# Mutating a minibinder against a DUF2190 family protein

The starting design is an 85-residue minibinder that rests one helix and one strand against its target, a DUF2190 family protein.

Target sequence: MAKSTFSGPVVSNNGFIQAGSNNIVEITADTTLTFNDHAGRIIEVNDADGVITLPSIKSGELGAKYTFFIGTAITGKIKTDGTDKYVGSIMVGVDDGSKKAFVPGATNDVIDMNDGTKGGKVGSFIEITALATAEYMVQGLLIGSGSVATPFADS

Starting design: DEEALKELLIDRVLNYVMSKILYGTLKDRDVYRFAGYRAEIYKGEEEGEYFLYVYDKNGNEVLAARALIKPDSPNEATATYEFLN

In silico complex, binder last:
Amino acid sequence: MAKSTFSGPVVSNNGFIQAGSNNIVEITADTTLTFNDHAGRIIEVNDADGVITLPSIKSGELGAKYTFFIGTAITGKIKTDGTDKYVGSIMVGVDDGSKKAFVPGATNDVIDMNDGTKGGKVGSFIEITALATAEYMVQGLLIGSGSVATPFADS
Amino acid sequence: DEEALKELLIDRVLNYVMSKILYGTLKDRDVYRFAGYRAEIYKGEEEGEYFLYVYDKNGNEVLAARALIKPDSPNEATATYEFLN
Repeated sequence: MAKSTFSGPVVSNNGFIQAGSNNIVEITADTTLTFNDHAGRIIEVNDADGVITLPSIKSGELGAKYTFFIGTAITGKIKTDGTDKYVGSIMVGVDDGSKKAFVPGATNDVIDMNDGTKGGKVGSFIEITALATAEYMVQGLLIGSGSVATPFADS
Repeated sequence: DEEALKELLIDRVLNYVMSKILYGTLKDRDVYRFAGYRAEIYKGEEEGEYFLYVYDKNGNEVLAARALIKPDSPNEATATYEFLN
């Protein structure tokens, strides 16, 4: 509702206490994220088949970070609304002694998890940052199984 | 425990190294700091070979590993590793 804005950096000699119920936001159904409600928060995903949509990037909101923790195994998606594309990387780990890392292709705007070869098992973790105009930077470590494949896709 | 910690640390370091390899931005003696740890990455003599060392905030070596990392395509890489410690 109300927010404070600062035109320059904030310096605190004694640190900050972030208190309140909104530091962790639970998602249990298909959700369209907003800067005001989700940026800078930990998003716990407890929707086994959810579709989560990132807001379009506005220039005043560069640096906004959306942090996802998969609390319930998911066959579902984290996507943009089609205006922004992914850069960065996701590693999918399985318990066979090898690891695979993927970078998105030029048009990829979906992270498509399947509770298996594309990750999405409980404990999967993804950070997505509004890096530049039309560009979301992804850093992820997904837990998966089997012969892993890229979770990156086109809508 | 100590083995669980090493598995968490190697995942973080491999994620960093593989991303840098795929983007072509890995330095010869790269350093990666995360969660109070410091990882040092050294290219080995064989193609795709890397040595990975992680130190805690007190400078103690908590992980040492040899990794073989192969870019499978412009967008994908595979790593295997073995602990040296």

The binder's fifth strand and the loop before it pair with the target backbone: N75, A77 and A79 hydrogen-bond to target V103, A101 and K99, respectively. Alongside them, binder E76 forms a salt bridge with target K100. On the binder's first helix, D11 forms a salt bridge with target K99, N15 lies against M91, and S19 hydrogen-bonds to S89. Further along, binder M18, L22 and Y23 cover the surface around target A101, V103 and G88.

All structures and binding effects described here come from computation rather than measurement. Each variant is compared with the parent, the best design so far, and its mutations are kept only if predicted binding improves. Among the residues named, those numbered up to 85 are the binder's and the rest are the target's.

## S19R

With S19R, the binder is predicted to grip the target better. Serine offers only a hydrogen bond to target S89, whereas arginine makes that bond and also lies against G88 and S89. Nearby, binder R12 gains contact with target L141, and M18 trades K100 for M91. The longer side chain probably helps by covering more surface. This variant becomes the parent.

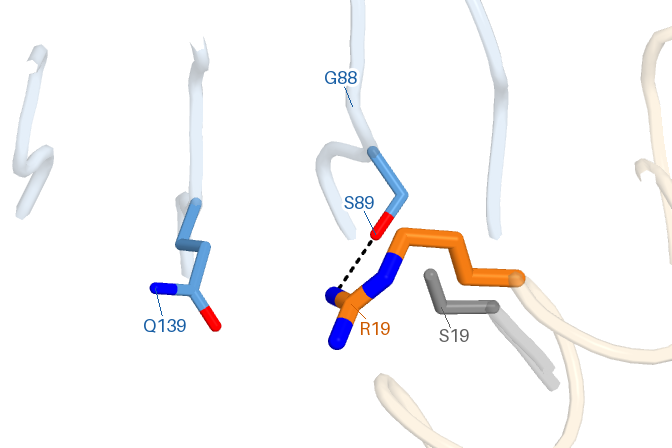
S19R near target G88, S89 and Q139, with the old side chain in gray, the new one in orange and target residues in blue. Throughout, dashed lines are the polar contacts of just the one model drawn; the text follows the consensus of the predictions, so the two can differ.

## L22F + A79Y

In predicted binding, the L22F + A79Y variant is greatly impaired. F22 touches target V103, as leucine does. Y79 keeps the backbone bond to target K99 and adds contacts with M91, K99 and K100, but binder D11 loses M91, and R12 and N15 lose L141. The added bulk may displace the helix, though neither ring can be singled out.

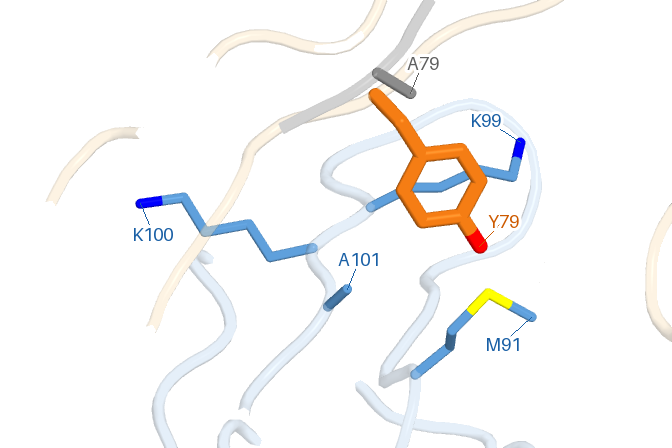
A79Y beside target M91, K99, K100 and A101.

## Y23R

If we introduce Y23R, we can expect much looser binding. Tyrosine rests against target G88 and V103 and hydrogen-bonds to the G88 backbone. Arginine keeps V103 but leaves G88, bonding to the P104 backbone instead, and the helix loses contacts with L141. A flat ring tipped with a hydroxyl appears to suit this spot better than a flexible, charged chain.

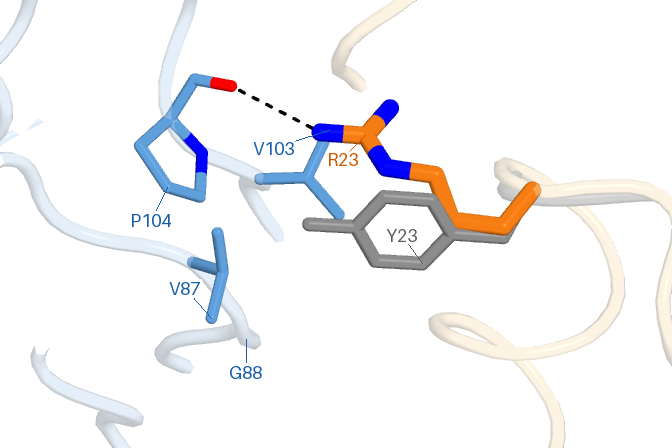
Y23R with target V87, G88, V103 and P104.

## R19M + E76K

When introduced into the parent, R19M + E76K has essentially no effect on predicted binding. M19 still covers target G88 and S89, without the hydrogen bond. K76 keeps contact with target F102 but gives up the salt bridge to K100. Unless the two mutations offset each other, neither polar interaction seems essential. The parent retains R19 and E76.

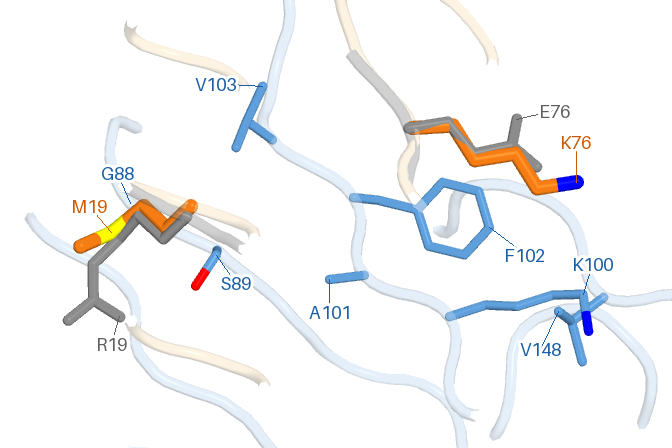
R19M + E76K with target residues including G88, S89, K100 and F102.

## L22F + E76V

With L22F + E76V, the modelled grip on the target is far worse. F22 touches target A101 as well as V103, V76 keeps F102 but loses K100, and binder M18 comes away from M91 and K99. Because the previous variant tolerates losing the same salt bridge, suspicion falls on phenylalanine crowding the interface, although L22F is not tested alone.

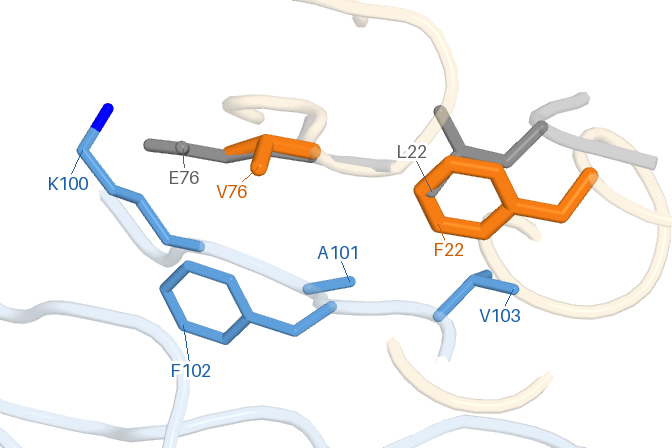
L22F + E76V along target K100, A101, F102 and V103.

## R12P + N15H

In computed binding, the R12P + N15H variant is improved. P12 gives up arginine's contact with target L141. H15 keeps the hydrogen bond to target S89, loses the one to the G140 backbone, and lies across S89, I90 and M91. Binder R19 loses its own bond to S89.

Histidine may help by combining a flat packing face with hydrogen bonding, but proline could also act by altering the helix. Both mutations join S19R in the new parent.

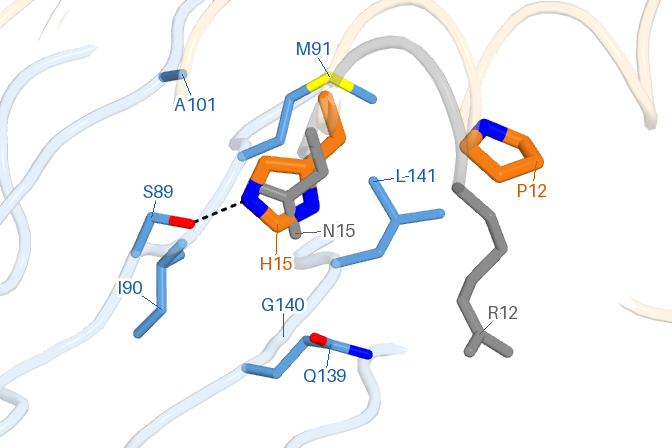
R12P + N15H with target residues including S89, I90, M91, G140 and L141.

## H15Q

If we introduce H15Q, the prediction is looser binding. Glutamine hydrogen-bonds to target S89 and to the backbones of S89 and G140, and still touches M91, but it lacks the ring's packing against S89 and I90. This single mutation suggests that the fit of the ring is worth more here than additional hydrogen bonds, which must compete with water.

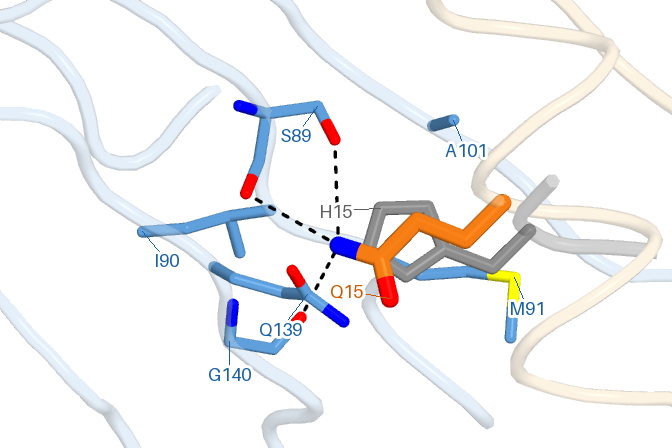
H15Q near target S89, I90, M91 and G140.

## P71V + N75R

When introduced into the parent, P71V + N75R improves predicted binding. Position 71 has no lasting contact with the target before or after. R75 preserves asparagine's backbone bond and packing with target V103 while extending to G105, and binder L14 gains contact with K99. The longer reach is a plausible cause, though replacing a strand proline could help indirectly. Both mutations are carried forward.

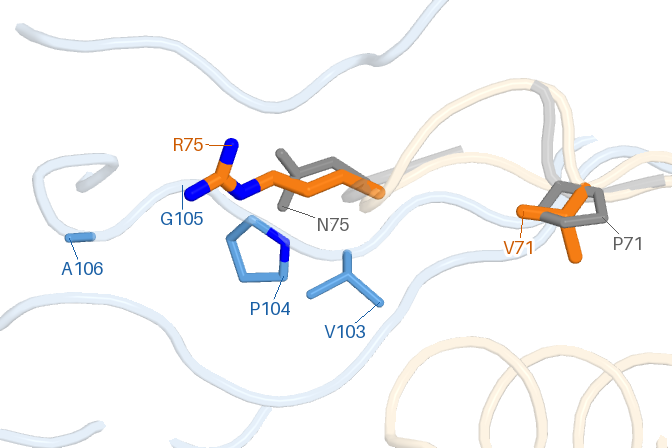
P71V + N75R with target V103, P104, G105 and A106.

## Y23K + T78D

With Y23K + T78D, the binder is expected to grip the target less well. K23 keeps none of tyrosine's contacts with target G88 and V103, and neighbouring L22 loses A101. D78 settles against target K100, which threonine only grazes. Given the Y23R result, the missing tyrosine is the likelier cause.

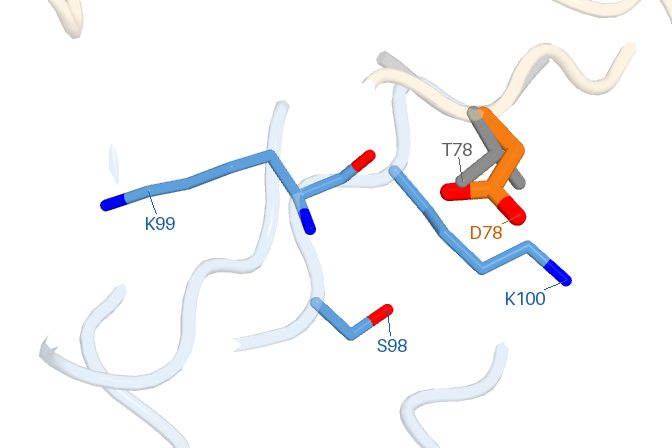
T78D opposite target S98, K99 and K100.

## D11L + T78K

Predicted binding of the D11L + T78K variant is severely impaired. L11 still touches target M91 but cannot form the salt bridge with K99, and binder L14 and Y81 also lose that lysine. K78 finds no stable partner. Removing a negative charge and adding a positive one probably suits the K99 and K100 patch poorly, but the two effects cannot be separated.

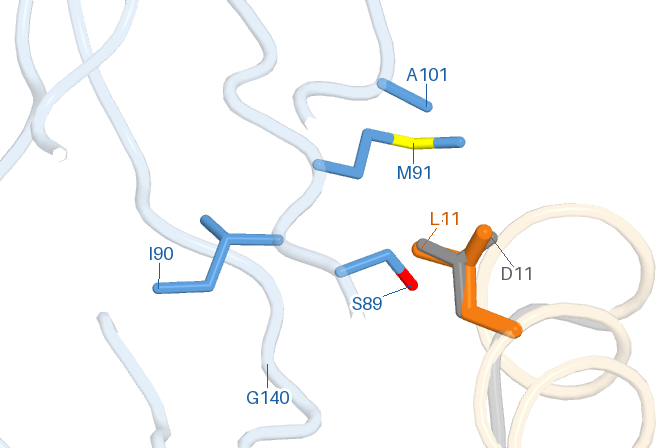
D11L near target S89, I90 and M91, with the old binder laid onto the new pose.

## D72S + A77V

If we introduce D72S + A77V, we see much looser binding in the model. S72 loses only a marginal contact with target K100. V77 keeps the backbone bond to target A101 and now presses against that residue, while binder L14, M18 and L22 lose K99, M91 and A101, respectively. The branched valine may take up room that the helix needs.

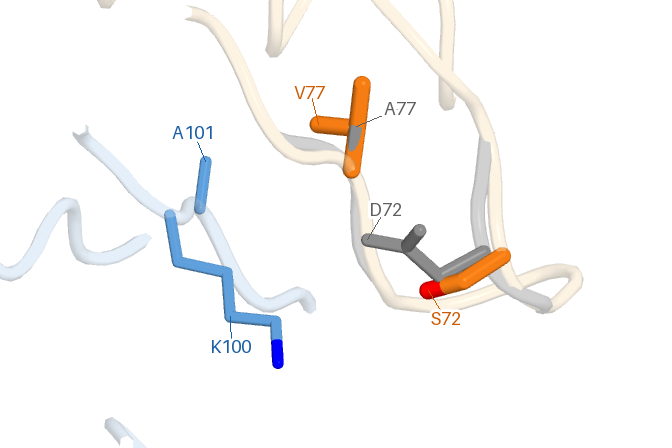
D72S + A77V with target K100 and A101.

## D72E

When introduced into the parent, D72E leaves predicted binding about the same. Aspartate only brushes target K100, and glutamate makes no persistent contact. A change that preserves charge at the rim of the interface apparently matters little, and the parent keeps D72.

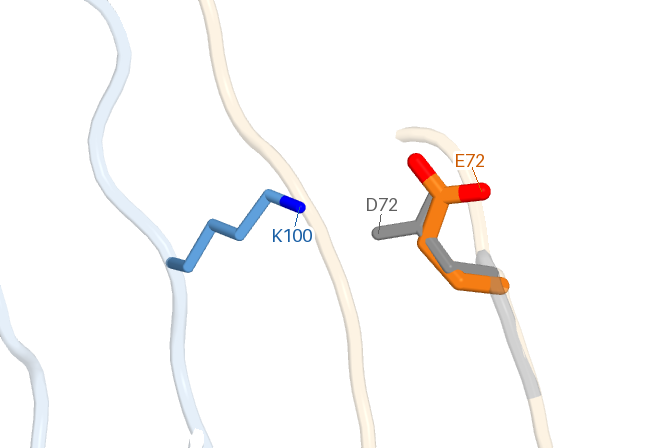
D72E with target K100.

## R75M + A77P

With R75M + A77P, the computed grip on the target is far worse. The variant cannot be placed reliably, so its contacts offer no explanation. In the parent, R75 and A77 bond to the backbones of target V103 and A101. Proline lacks the amide hydrogen used in strand pairing, which makes A77P a reasonable suspect.

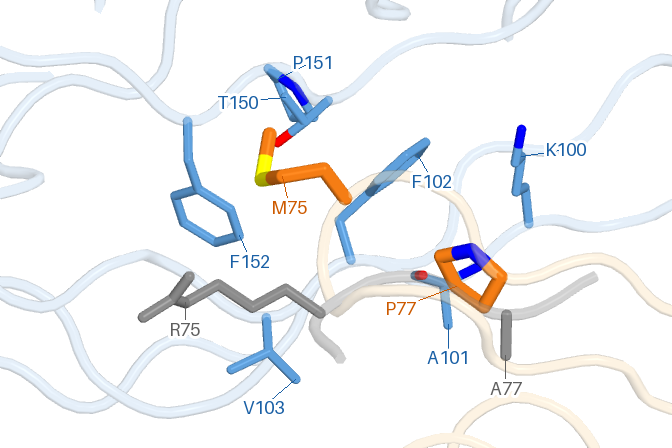
R75M + A77P near target K100, A101, F102 and V103, with the variant laid onto the parent's pose.

## T78Q + Y81E

In predicted binding, the T78Q + Y81E variant is practically unchanged. Q78 makes fuller contact with target K100 than threonine does. E81 replaces tyrosine's packing against target K99 with a salt bridge, while binder L14 and M18 lose touch with that lysine. The gains and losses may cancel, and neither mutation is kept.

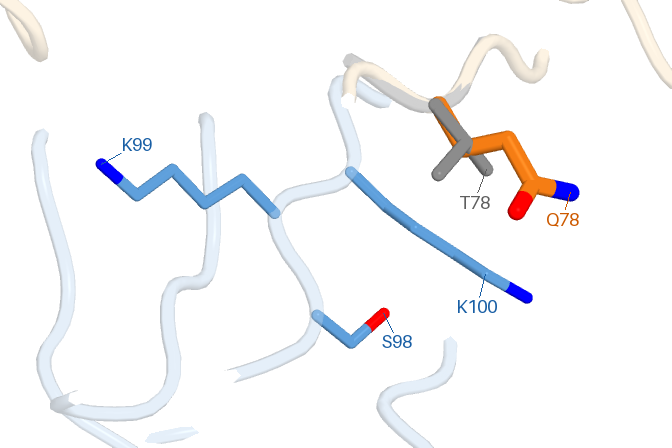
T78Q beside target S98, K99 and K100.

## R75V + Y81K

If we introduce R75V + Y81K, we can expect looser binding. V75 retains the backbone bond and packing with target V103 but no longer reaches G105. K81 loses tyrosine's contact with target K99, perhaps through repulsion between like charges, and binder L14 loses K99 too. Either mutation could account for the decline.

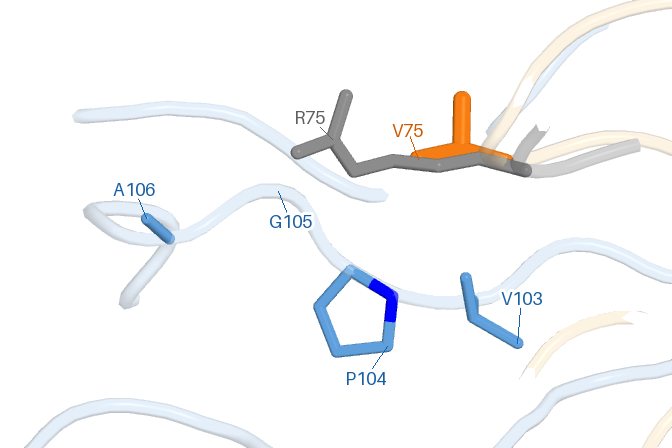
R75V with target V103, P104, G105 and A106.

## M18K + R75W

When introduced into the parent, M18K + R75W greatly impairs predicted binding. No trustworthy bound arrangement emerges, so we can reason only from the parent. There, M18 sits among target M91, K99 and A101, where a lysine would bring charge into nonpolar packing next to another lysine. Tryptophan may also fit poorly where R75 lies along target V103 and G105.

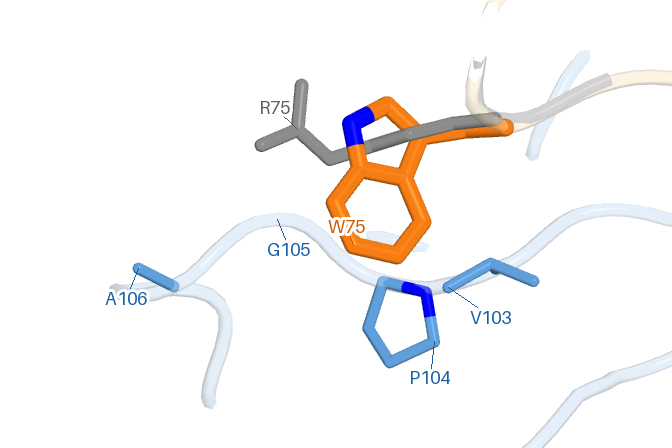
R75W near target V103, P104, G105 and A106, with the variant laid onto the parent's pose.

## D11I + A77F

With D11I + A77F, the binder is predicted to hold the target far less well. Its position is too uncertain for new contacts to be read. Isoleucine cannot reproduce the D11 salt bridge to target K99, and phenylalanine puts a large ring where alanine pairs with A101. Both changes could contribute.

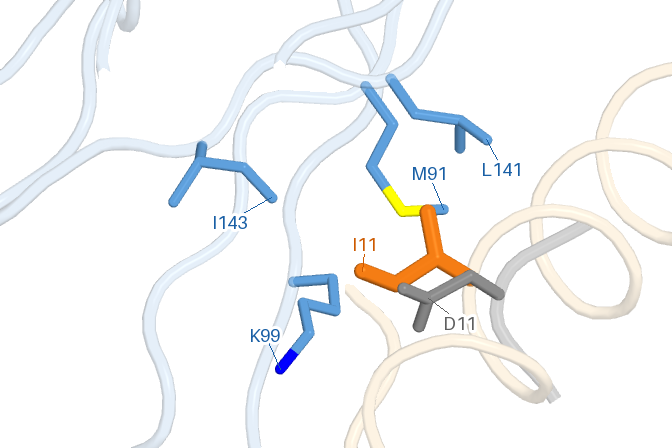
D11I with target M91, K99, L141 and I143.

## E76P + A77I

Computed binding of the E76P + A77I variant is severely impaired. Again there is no dependable model of the complex. In the parent, E76 contacts target K100 and F102 while A77 bonds to A101. Proline may distort this strand, and isoleucine may crowd the interface, as proposed for valine at 77.

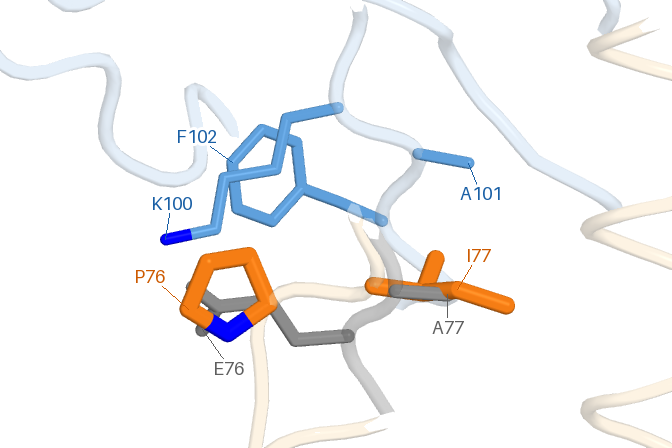
E76P + A77I beside target K100, A101 and F102, with the variant laid onto the parent's pose.

## R12P + N15H + S19R + P71V + N75R

The best design carries these five mutations. It is predicted to bind far better than the starting design, and its interface is modelled with confidence.

Final design: DEEALKELLIDPVLHYVMRKILYGTLKDRDVYRFAGYRAEIYKGEEEGEYFLYVYDKNGNEVLAARALIKVDSPREATATYEFLN

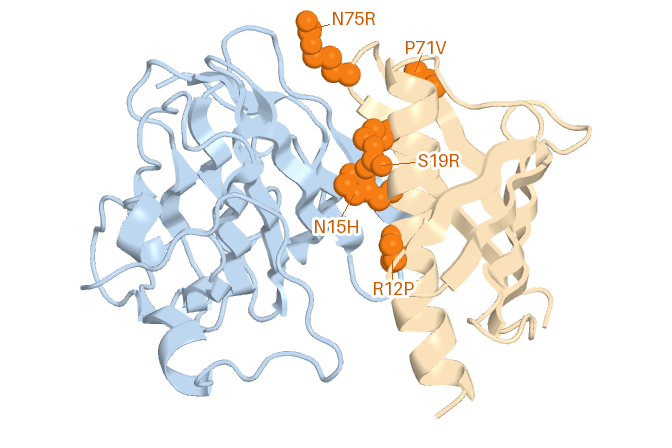
The whole final complex, with the target in pale blue, the binder in pale orange and side chains that differ from the start as orange spheres.

## What this target wants from a binder

The predictions favor backbone pairing from binder positions 75, 77 and 79 to target V103, A101 and K99, with a helix packed closely alongside. Small alanines appear to suit 77 and 79. Every variant replacing either fares far worse, although each carries a second mutation. At 75, a long arginine reaching target G105 is favored in company with V71.

On the helix, the predictions favor an acid at 11 for target K99, a histidine ring at 15 across S89 to M91, and tyrosine at 23 against G88 and V103. Single mutations support the latter two directly. Nonpolar M18 and L22 cover the surface from target M91 to A101 and V103. Position 19 seems to want a long side chain over target S89, and in the final design its arginine also hydrogen-bonds to Q139.

Binder positions 72, 76, 78 and 81 accept some substitutions with little predicted effect. The changes to avoid, with the caution that most appear only in pairs, are proline in the pairing strand, extra bulk at 22, 77 or 79, a nonpolar residue at 11, and positive charge at 18 or 23 or beside the target's lysines at binder positions 78 and 81.